Designing a minibinder for a Bacteroidales nucleotidyltransferase domain protein

A methionine projected from a helix of the target, a nucleotidyltransferase domain-containing protein from Bacteroidales, with a leucine and an isoleucine beside it. The site continued across neighboring strands to a group of aspartates. The binder was a helical protein of 77 residues. All structures were computed, and every statement about binding came from a prediction, not a measurement.

Target sequence: MSTGLSELHVNILKTLCRHYPEIESIVLFCSRAKGCAKQGSDIDIAIKGAHVSLDTIMHLCSELEESTLPFFVDVLHYDTIKNHALQEHIGNVGITL

Starting binder: RRERERSEARLRRLRREAAVILREIAERLERRDDSDAMTARFDQLEEMFNSPAGQDREFAKELLRQLRRLLRAFERQ

In silico complex, binder last:
């Protein structure tokens, strides 16, 4: 797996996101040059979907926090990212799960 | 009734604390080059605070939790 995550952890992420049919895809990315494996292994995901709402994001974040994942997961809605450089970065280097 | 008043007071406290943290994060972002995920997360949380959903107590509790986590990320730098 080239994501730096175990297959178990990837499956947990996929399972939780499937609770929300409006989520069309999940993109894993590293937001900083400091590396995601440091500082408690923070992981960033960008979810794609035209119908993803703020409620979708908040409920997913709550489920991720209550899950068995051993790290924090930050969730962005890809479609509404205002910073185009960040959006392009995620599109260029992210790993679609 | 007494439970309704307590619930409303709790929501007001949650939102007041969230607003303080939003201001603190905004100030810290001015000291950094933006264009990273922290700025994007802040924008998203600010939108949540200003949305009708932000008036729901359970939503506000989770919003405050997410704001505290974002603020803590600045402190670890």
């Amino acid at each position: 797996m080239s994501t730096g995550l175990s297959e178990l952890h990837v499956n947990i992420l996929k399972t939780l996101c499937r609770h929300y049919p409006e989520i069309e895809s999940i993109v894993l990315f590293c937001s900083r040059a400091k590396g995601c494996a440091k500082q408690g292994s923070d992981i960033d995901i960008a979810i794609k979907g035209a119908h993803v709402s703020l409620d979708t994001i908040m409920h997913l974040c709550s489920e991720l926090e209550e899950s068995t994942l051993p790290f924090f997961v930050d969730v962005l809605h890809y479609d509404t990212i205002k910073n185009h450089a960040l959006q392009e970065h995620i599109g260029n280097v992210g790993i679609t799960l | 009734r007494r439970e309704r008043e307590r619930s409303e007071a709790r929501l007001r406290r949650l939102r007041r604390e969230a607003a303080v943290i939003l201001r603190e994060i905004a100030e810290r972002l001015e000291r950094r080059d933006d264009s990273d995920a922290m700025t994007a997360r802040f924008d998203q949380l600010e939108e949540m605070f200003n949305s009708p959903a932000g008036q729901d107590r359970e939503f506000a509790k989770e919003l405050l939790r997410q704001l505290r986590r974002l603020l803590r990320a600045f402190e670890r730098q």

At the outset, the binder's second helix lay against target Leu54, Ile57, Met58 and Leu76. Its third helix also covered Met58 and formed salt bridges with target Glu65, Asp74 and Asp42.

1. Proline in place of binder Asp36 appeared to improve predicted binding. The aspartate, on the second helix, had only grazed target Asn83 and Leu86, whereas the proline rested against Leu86. A nonpolar ring probably suited that leucine better than a carboxylate did. This design became the running best.

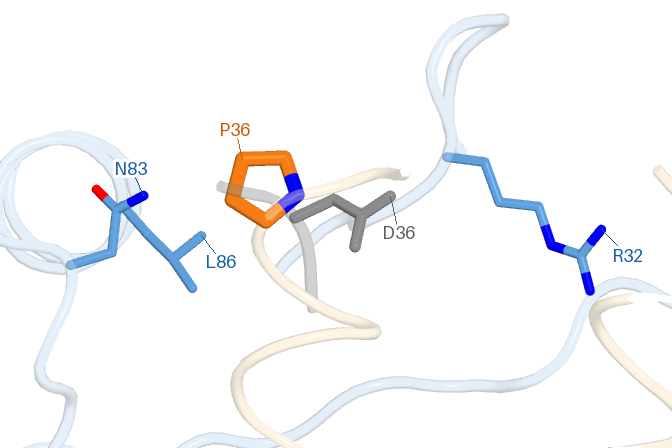
Proline in place of binder Asp36, with the old side chain gray, the new one orange, and target Arg32, Asn83 and Leu86 blue. In every panel, a dashed line is a polar contact in that particular model; only those that persist from model to model count as bonds in the text.

2. With leucine in place of Gln44, alanine in place of Glu47 and valine in place of Met48, the binder was predicted to outbind the running best. Leu44 gave up the glutamine's hydrogen bonds to the backbone of target Val75 and His77 but stayed against Ile57 and Leu76. Ala47 still touched target Leu54, and Val48 kept Leu54 and Met58 while losing Ile57. Binder Asp43 gained target Lys82, and binder Phe59 gained Asp55 and His59. Compact nonpolar groups may have fitted this hydrophobic patch better, and all three were carried forward.

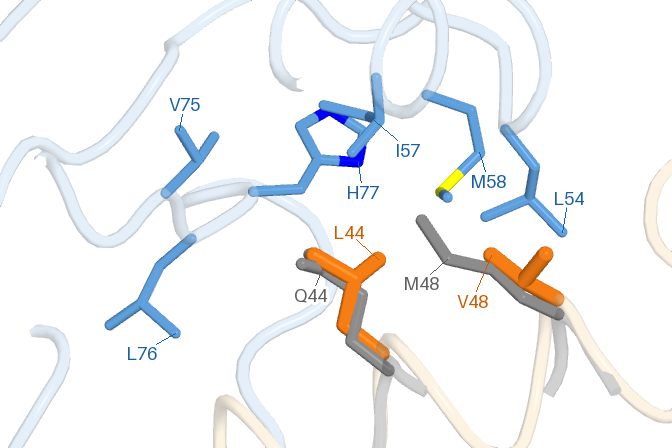
Leucine in place of binder Gln44 and valine in place of Met48, with target Leu54, Ile57, Met58 and Leu76.

3. With valine in place of Ala37 and isoleucine in place of Glu62, the variant's predicted engagement with the target remained about steady. Val37 met target Ser31 and Leu86, where the alanine had made only glancing contacts. On the third helix, Ile62 kept target Met58 and Ser62 but lost Cys61 and the hydrogen bond to Ser62. Gains and losses may have cancelled, and neither change was kept.

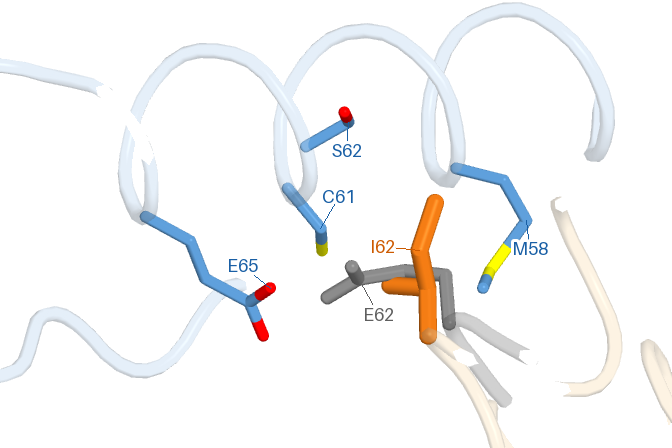
Isoleucine in place of binder Glu62, with target Met58, Cys61, Ser62 and Glu65.

4. Following glutamine in place of Asp43, tyrosine in place of Val48 and phenylalanine in place of Arg69, the binder was expected to bind far less tightly. No reliable complex emerged. Binder Arg69 had lain against target Phe72, hydrogen-bonded to the Val73 backbone and paired with Asp74, and phenylalanine could supply neither polar interaction. Tyrosine may also have crowded target Leu54 and Met58, and glutamine removed a negative charge beside Lys82. The set was dropped.

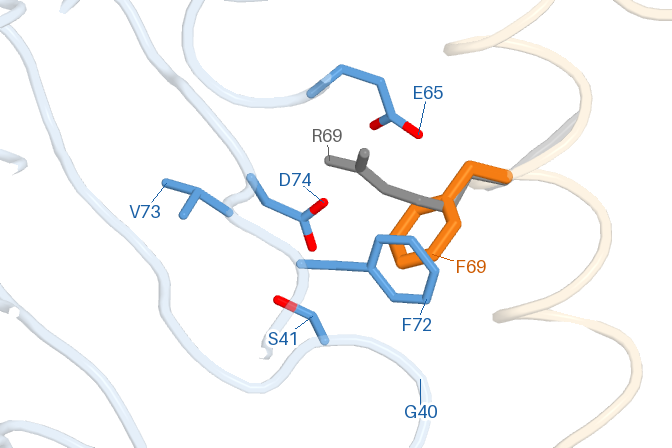
Phenylalanine in place of binder Arg69, overlaid on the earlier pose, with target Phe72, Val73 and Asp74.

5. Threonine in place of Arg41 and glutamate in place of Arg69 appeared to impair predicted binding severely. Both binder arginines had formed salt bridges with target Asp74, one from each helix. The variant had no dependable pose, plausibly because it removed both positive charges and brought a negative one toward the aspartate. The running best stood.

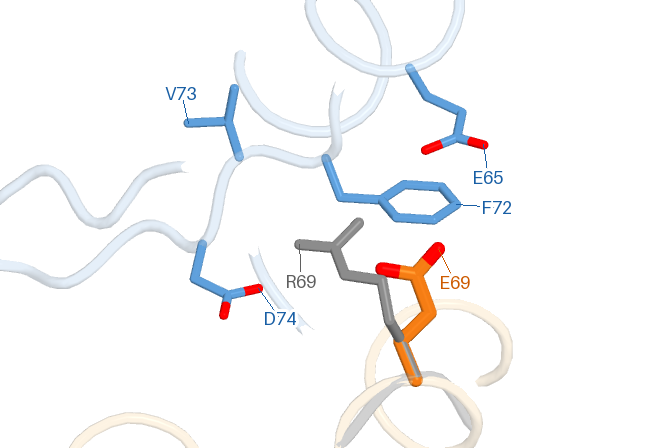
Glutamate in place of binder Arg69, overlaid on the earlier pose, with target Glu65, Phe72, Val73 and Asp74.

6. With lysine in place of Glu58, the binder was predicted to track the running best closely. The glutamate had made no lasting contact, and the lysine reached target His59. That a charge reversal mattered so little suggested a peripheral position, and the change was not adopted.

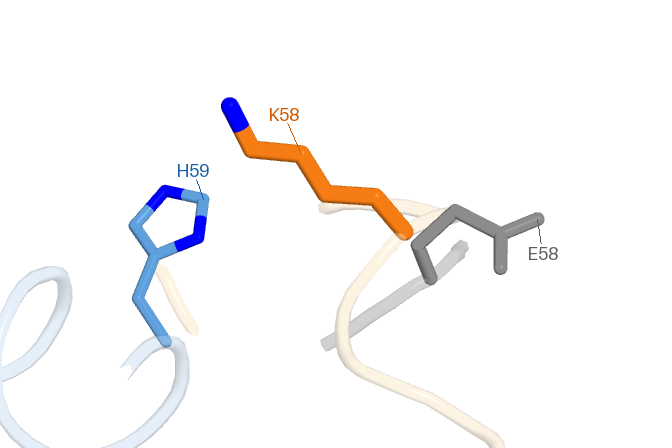
Lysine in place of binder Glu58, with target His59.

7. With tyrosine in place of Leu44, phenylalanine in place of Gln66 and isoleucine in place of Arg69, modelled engagement faded sharply, and no credible pose remained. Binder Leu44 had sat against target Ile57 and Leu76, and Gln66 against Cys61. The rings may have been awkward there, but the loss of the arginine's salt bridge was an equally plausible cause. None was retained.

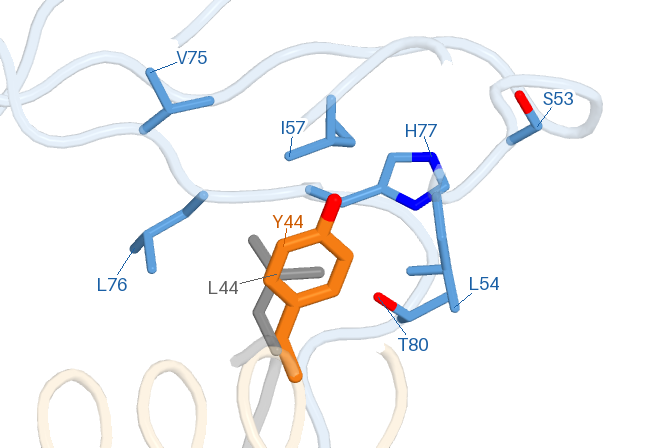
Tyrosine in place of binder Leu44, overlaid on the earlier pose, with target Leu54, Ile57, Leu76 and His77.

8. Following glutamate in place of Arg41 and alanine in place of Val48, the binder was expected to hold the target far less tightly. It could not be placed with confidence. The glutamate probably repelled target Asp74, the arginine's former partner, while alanine offered less surface to Leu54 and Met58. Both were discarded.

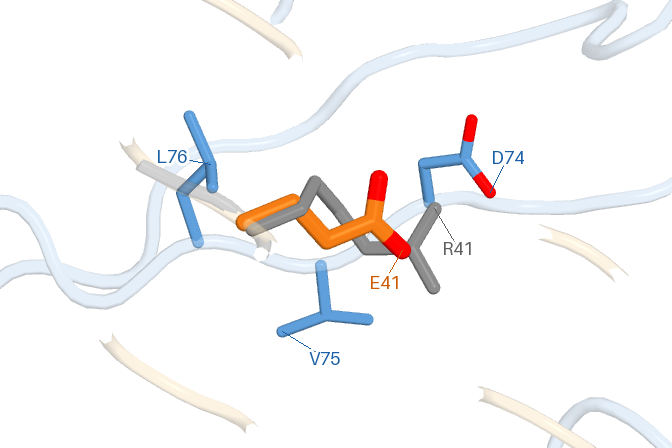
Glutamate in place of binder Arg41, overlaid on the earlier pose, with target Asp74, Val75 and Leu76.

9. Phenylalanine in place of Leu44 and asparagine in place of Phe59 appeared to have little effect on predicted binding. Phe44 left target Leu76 and spread over Leu54, Ile57 and Met58. Asn59 lost target His59 but kept Met58 and hydrogen-bonded to Asp55. Binder Ala53 gained contacts, while Pro36 and Asp43 lost theirs. A ring could thus be accommodated at position 44, at least in this pairing, but the running best was unchanged.

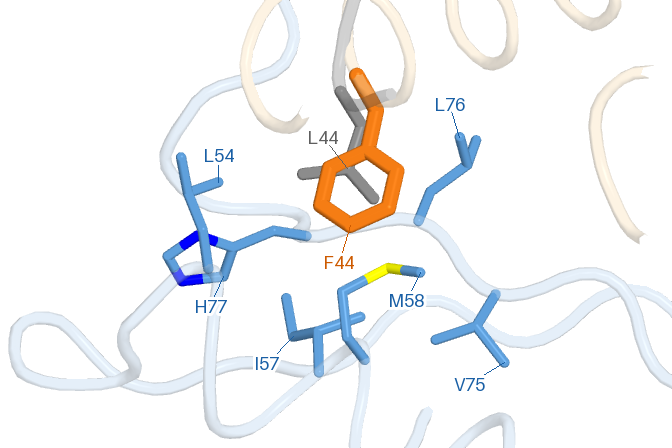
Phenylalanine in place of binder Leu44, with target Leu54, Ile57, Met58 and Leu76.

10. With lysine in place of Arg41, isoleucine in place of Glu62 and lysine in place of Gln66, the binder was predicted to outbind the running best. Lys41 preserved the salt bridge to target Asp74 and added one to Asp44. Ile62 lay across target Met58, Ser62 and Glu65. Lys66 stayed against target Cys61 and hydrogen-bonded to the Val73 backbone, which binder Arg69 released as it switched from Asp74 to Asp42. The added positive charge probably suited this acidic surface, although no change was tested alone. All three were carried forward.

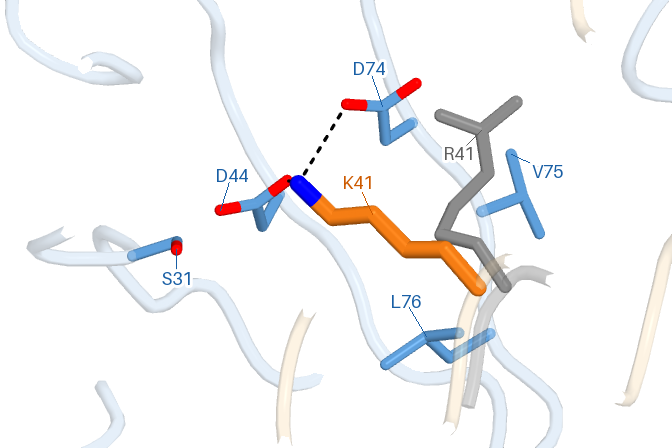
Lysine in place of binder Arg41, with target Asp44, Asp74 and Leu76.

11. With asparagine in place of Pro36, isoleucine in place of Leu44 and proline in place of Phe59, predicted engagement fell steeply. Asn36 hydrogen-bonded to target Asn83, and Ile44 touched Ile57 and Leu76, so neither showed an obvious defect. Pro59, however, lost target His59 and scarcely reached Met58. Since asparagine had been tolerated at 59 in step 9, proline's strain on the helix was a likelier cause than the missing ring. The changes were set aside.

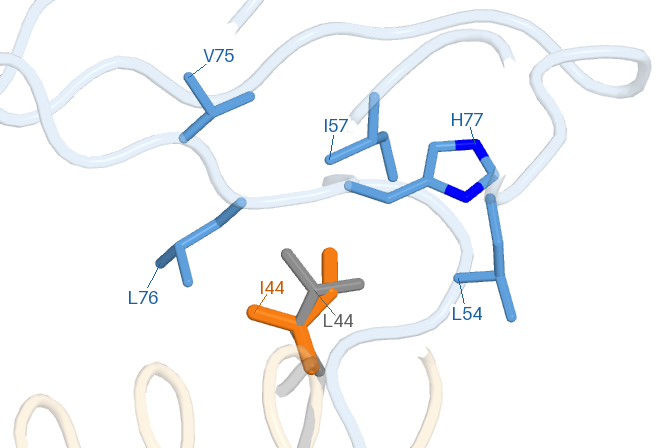
Isoleucine in place of binder Leu44, with target Leu54, Ile57 and Leu76.

12. Following serine in place of Ala37, tryptophan in place of Phe59 and tyrosine in place of Arg69, the binder was expected to bind much less tightly. Ser37 touched target Leu86, and Trp59 kept Met58 but lost His59. Tyr69 stayed against target Phe72 and replaced the salt bridge to Asp42 with a hydrogen bond. A neutral hydroxyl may have been a poor substitute for the charge, though the other changes could have contributed. None was kept.

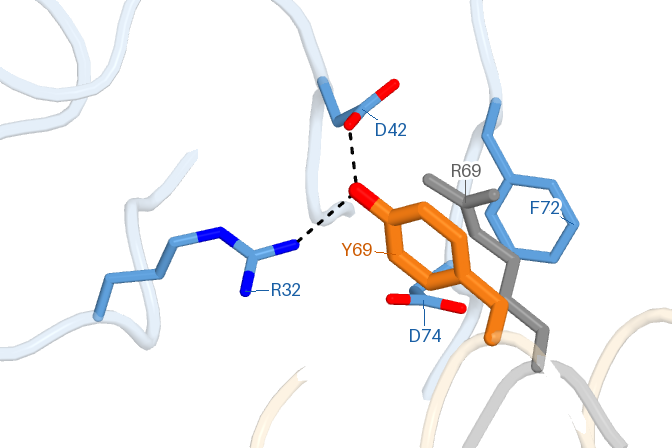
Tyrosine in place of binder Arg69, with target Asp42, Phe72 and Asp74.

13. Alanine in place of Lys41, glycine in place of Asp43 and tyrosine in place of Phe59 appeared to impair computed binding greatly, leaving no trustworthy pose. Alanine could not pair with target Asp44 or Asp74. Glycine removed the side chain facing target Lys82 and may have loosened the helix. The part played by the tyrosine, near target Met58, was unclear. The running best was retained.

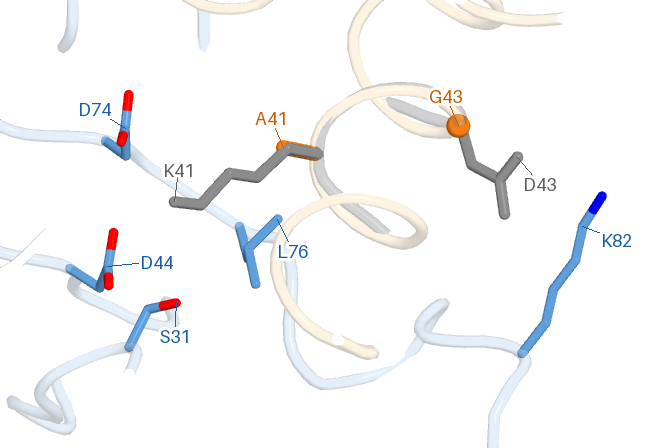
Alanine in place of binder Lys41 and glycine in place of Asp43, overlaid on the earlier pose, with target Asp44, Asp74 and Lys82.

14. With histidine in place of Ala47, tyrosine in place of Ile62 and valine in place of Arg69, the binder was predicted to underperform the running best by a wide margin. Its placement was uncertain. Larger side chains now occupied the positions facing target Leu54 and Met58, and valine lacked the reach and charge to pair with Asp42. Any of these might have been responsible, and all were dropped.

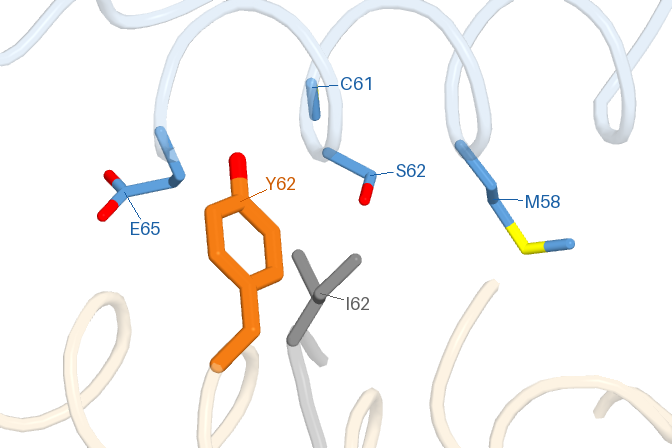
Tyrosine in place of binder Ile62, with target Met58, Cys61, Ser62 and Glu65.

15. With phenylalanine in place of Asp34 and valine in place of Ala37, modelled engagement intensified. Val37 settled against target Phe29 and Leu86, where alanine had merely brushed Ser31 and Leu86, and binder Lys66 gained a salt bridge to Asp74. Position 34, in a loop, made no stable contact before or after, so contacts did not explain any contribution from it. Valine plausibly filled a nonpolar gap, but it had brought no net gain in step 3 and could not take sole credit. Both changes were carried forward.

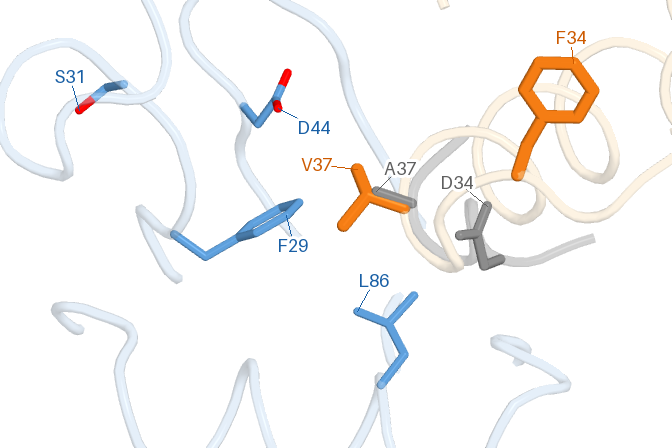
Valine in place of binder Ala37 and phenylalanine in place of Asp34, with target Phe29, Ser31, Asp44 and Leu86.

16. Following methionine in place of Val48, the binder was expected to bind less tightly. Restoring the original residue kept target Met58 but exchanged Leu54 for Ile57, and binder Ile62 lost its contact with Met58. The longer side chain apparently disturbed the fit around the target's methionine. Valine was retained.

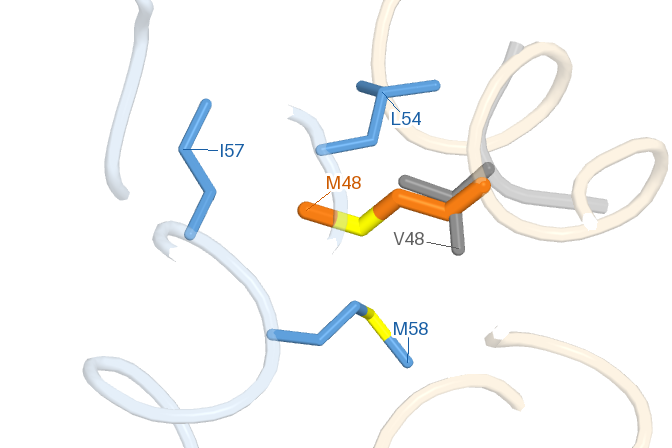
Methionine in place of binder Val48, with target Leu54, Ile57 and Met58.

The best design overall came from step 15 and included the changes from steps 1, 2 and 10. Its interface was modelled with confidence, and it was predicted to bind far better than the starting binder.

Final binder: RRERERSEARLRRLRREAAVILREIAERLERRDFSPVMTAKFDLLEAVFNSPAGQDREFAKILLRKLRRLLRAFERQ

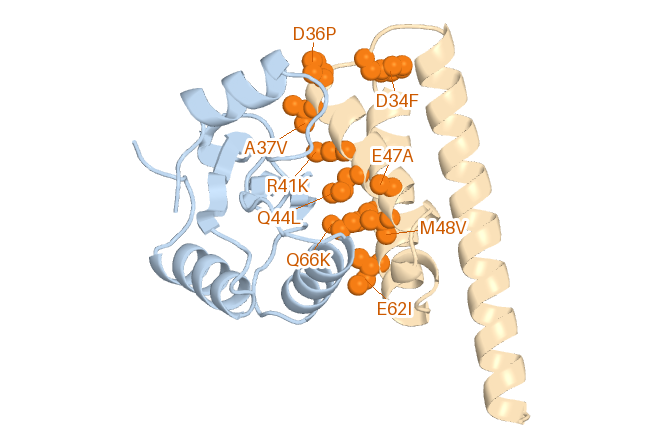
The final complex, with the target pale blue, the binder pale orange and the side chains that differ from the start as orange spheres.

The predictions favored nonpolar side chains of moderate size over the target's hydrophobic surface. Binder Leu44 covered target Ile57 and Leu76, Val48 covered Leu54 and Met58, and Phe59 and Ile62 also closed around Met58. At the edge, binder Pro36 and Val37 met target Leu86, with the valine reaching Phe29. Proline at 36 and valine over methionine at 48 were the preferences shown by single changes.

Opposite target Asp42, Asp44 and Asp74, the predictions favored long, positively charged side chains: binder Lys41, Lys66 and Arg69, with Arg65 pairing with target Glu65 nearby. Every variant that lost the positive charge at 41 or 69 was predicted to bind far worse, although each carried other changes. The results therefore argued against neutral or acidic residues at those positions, against methionine at 48 and, more tentatively, against tyrosine or alanine at 48, proline at 59 and glycine at 43.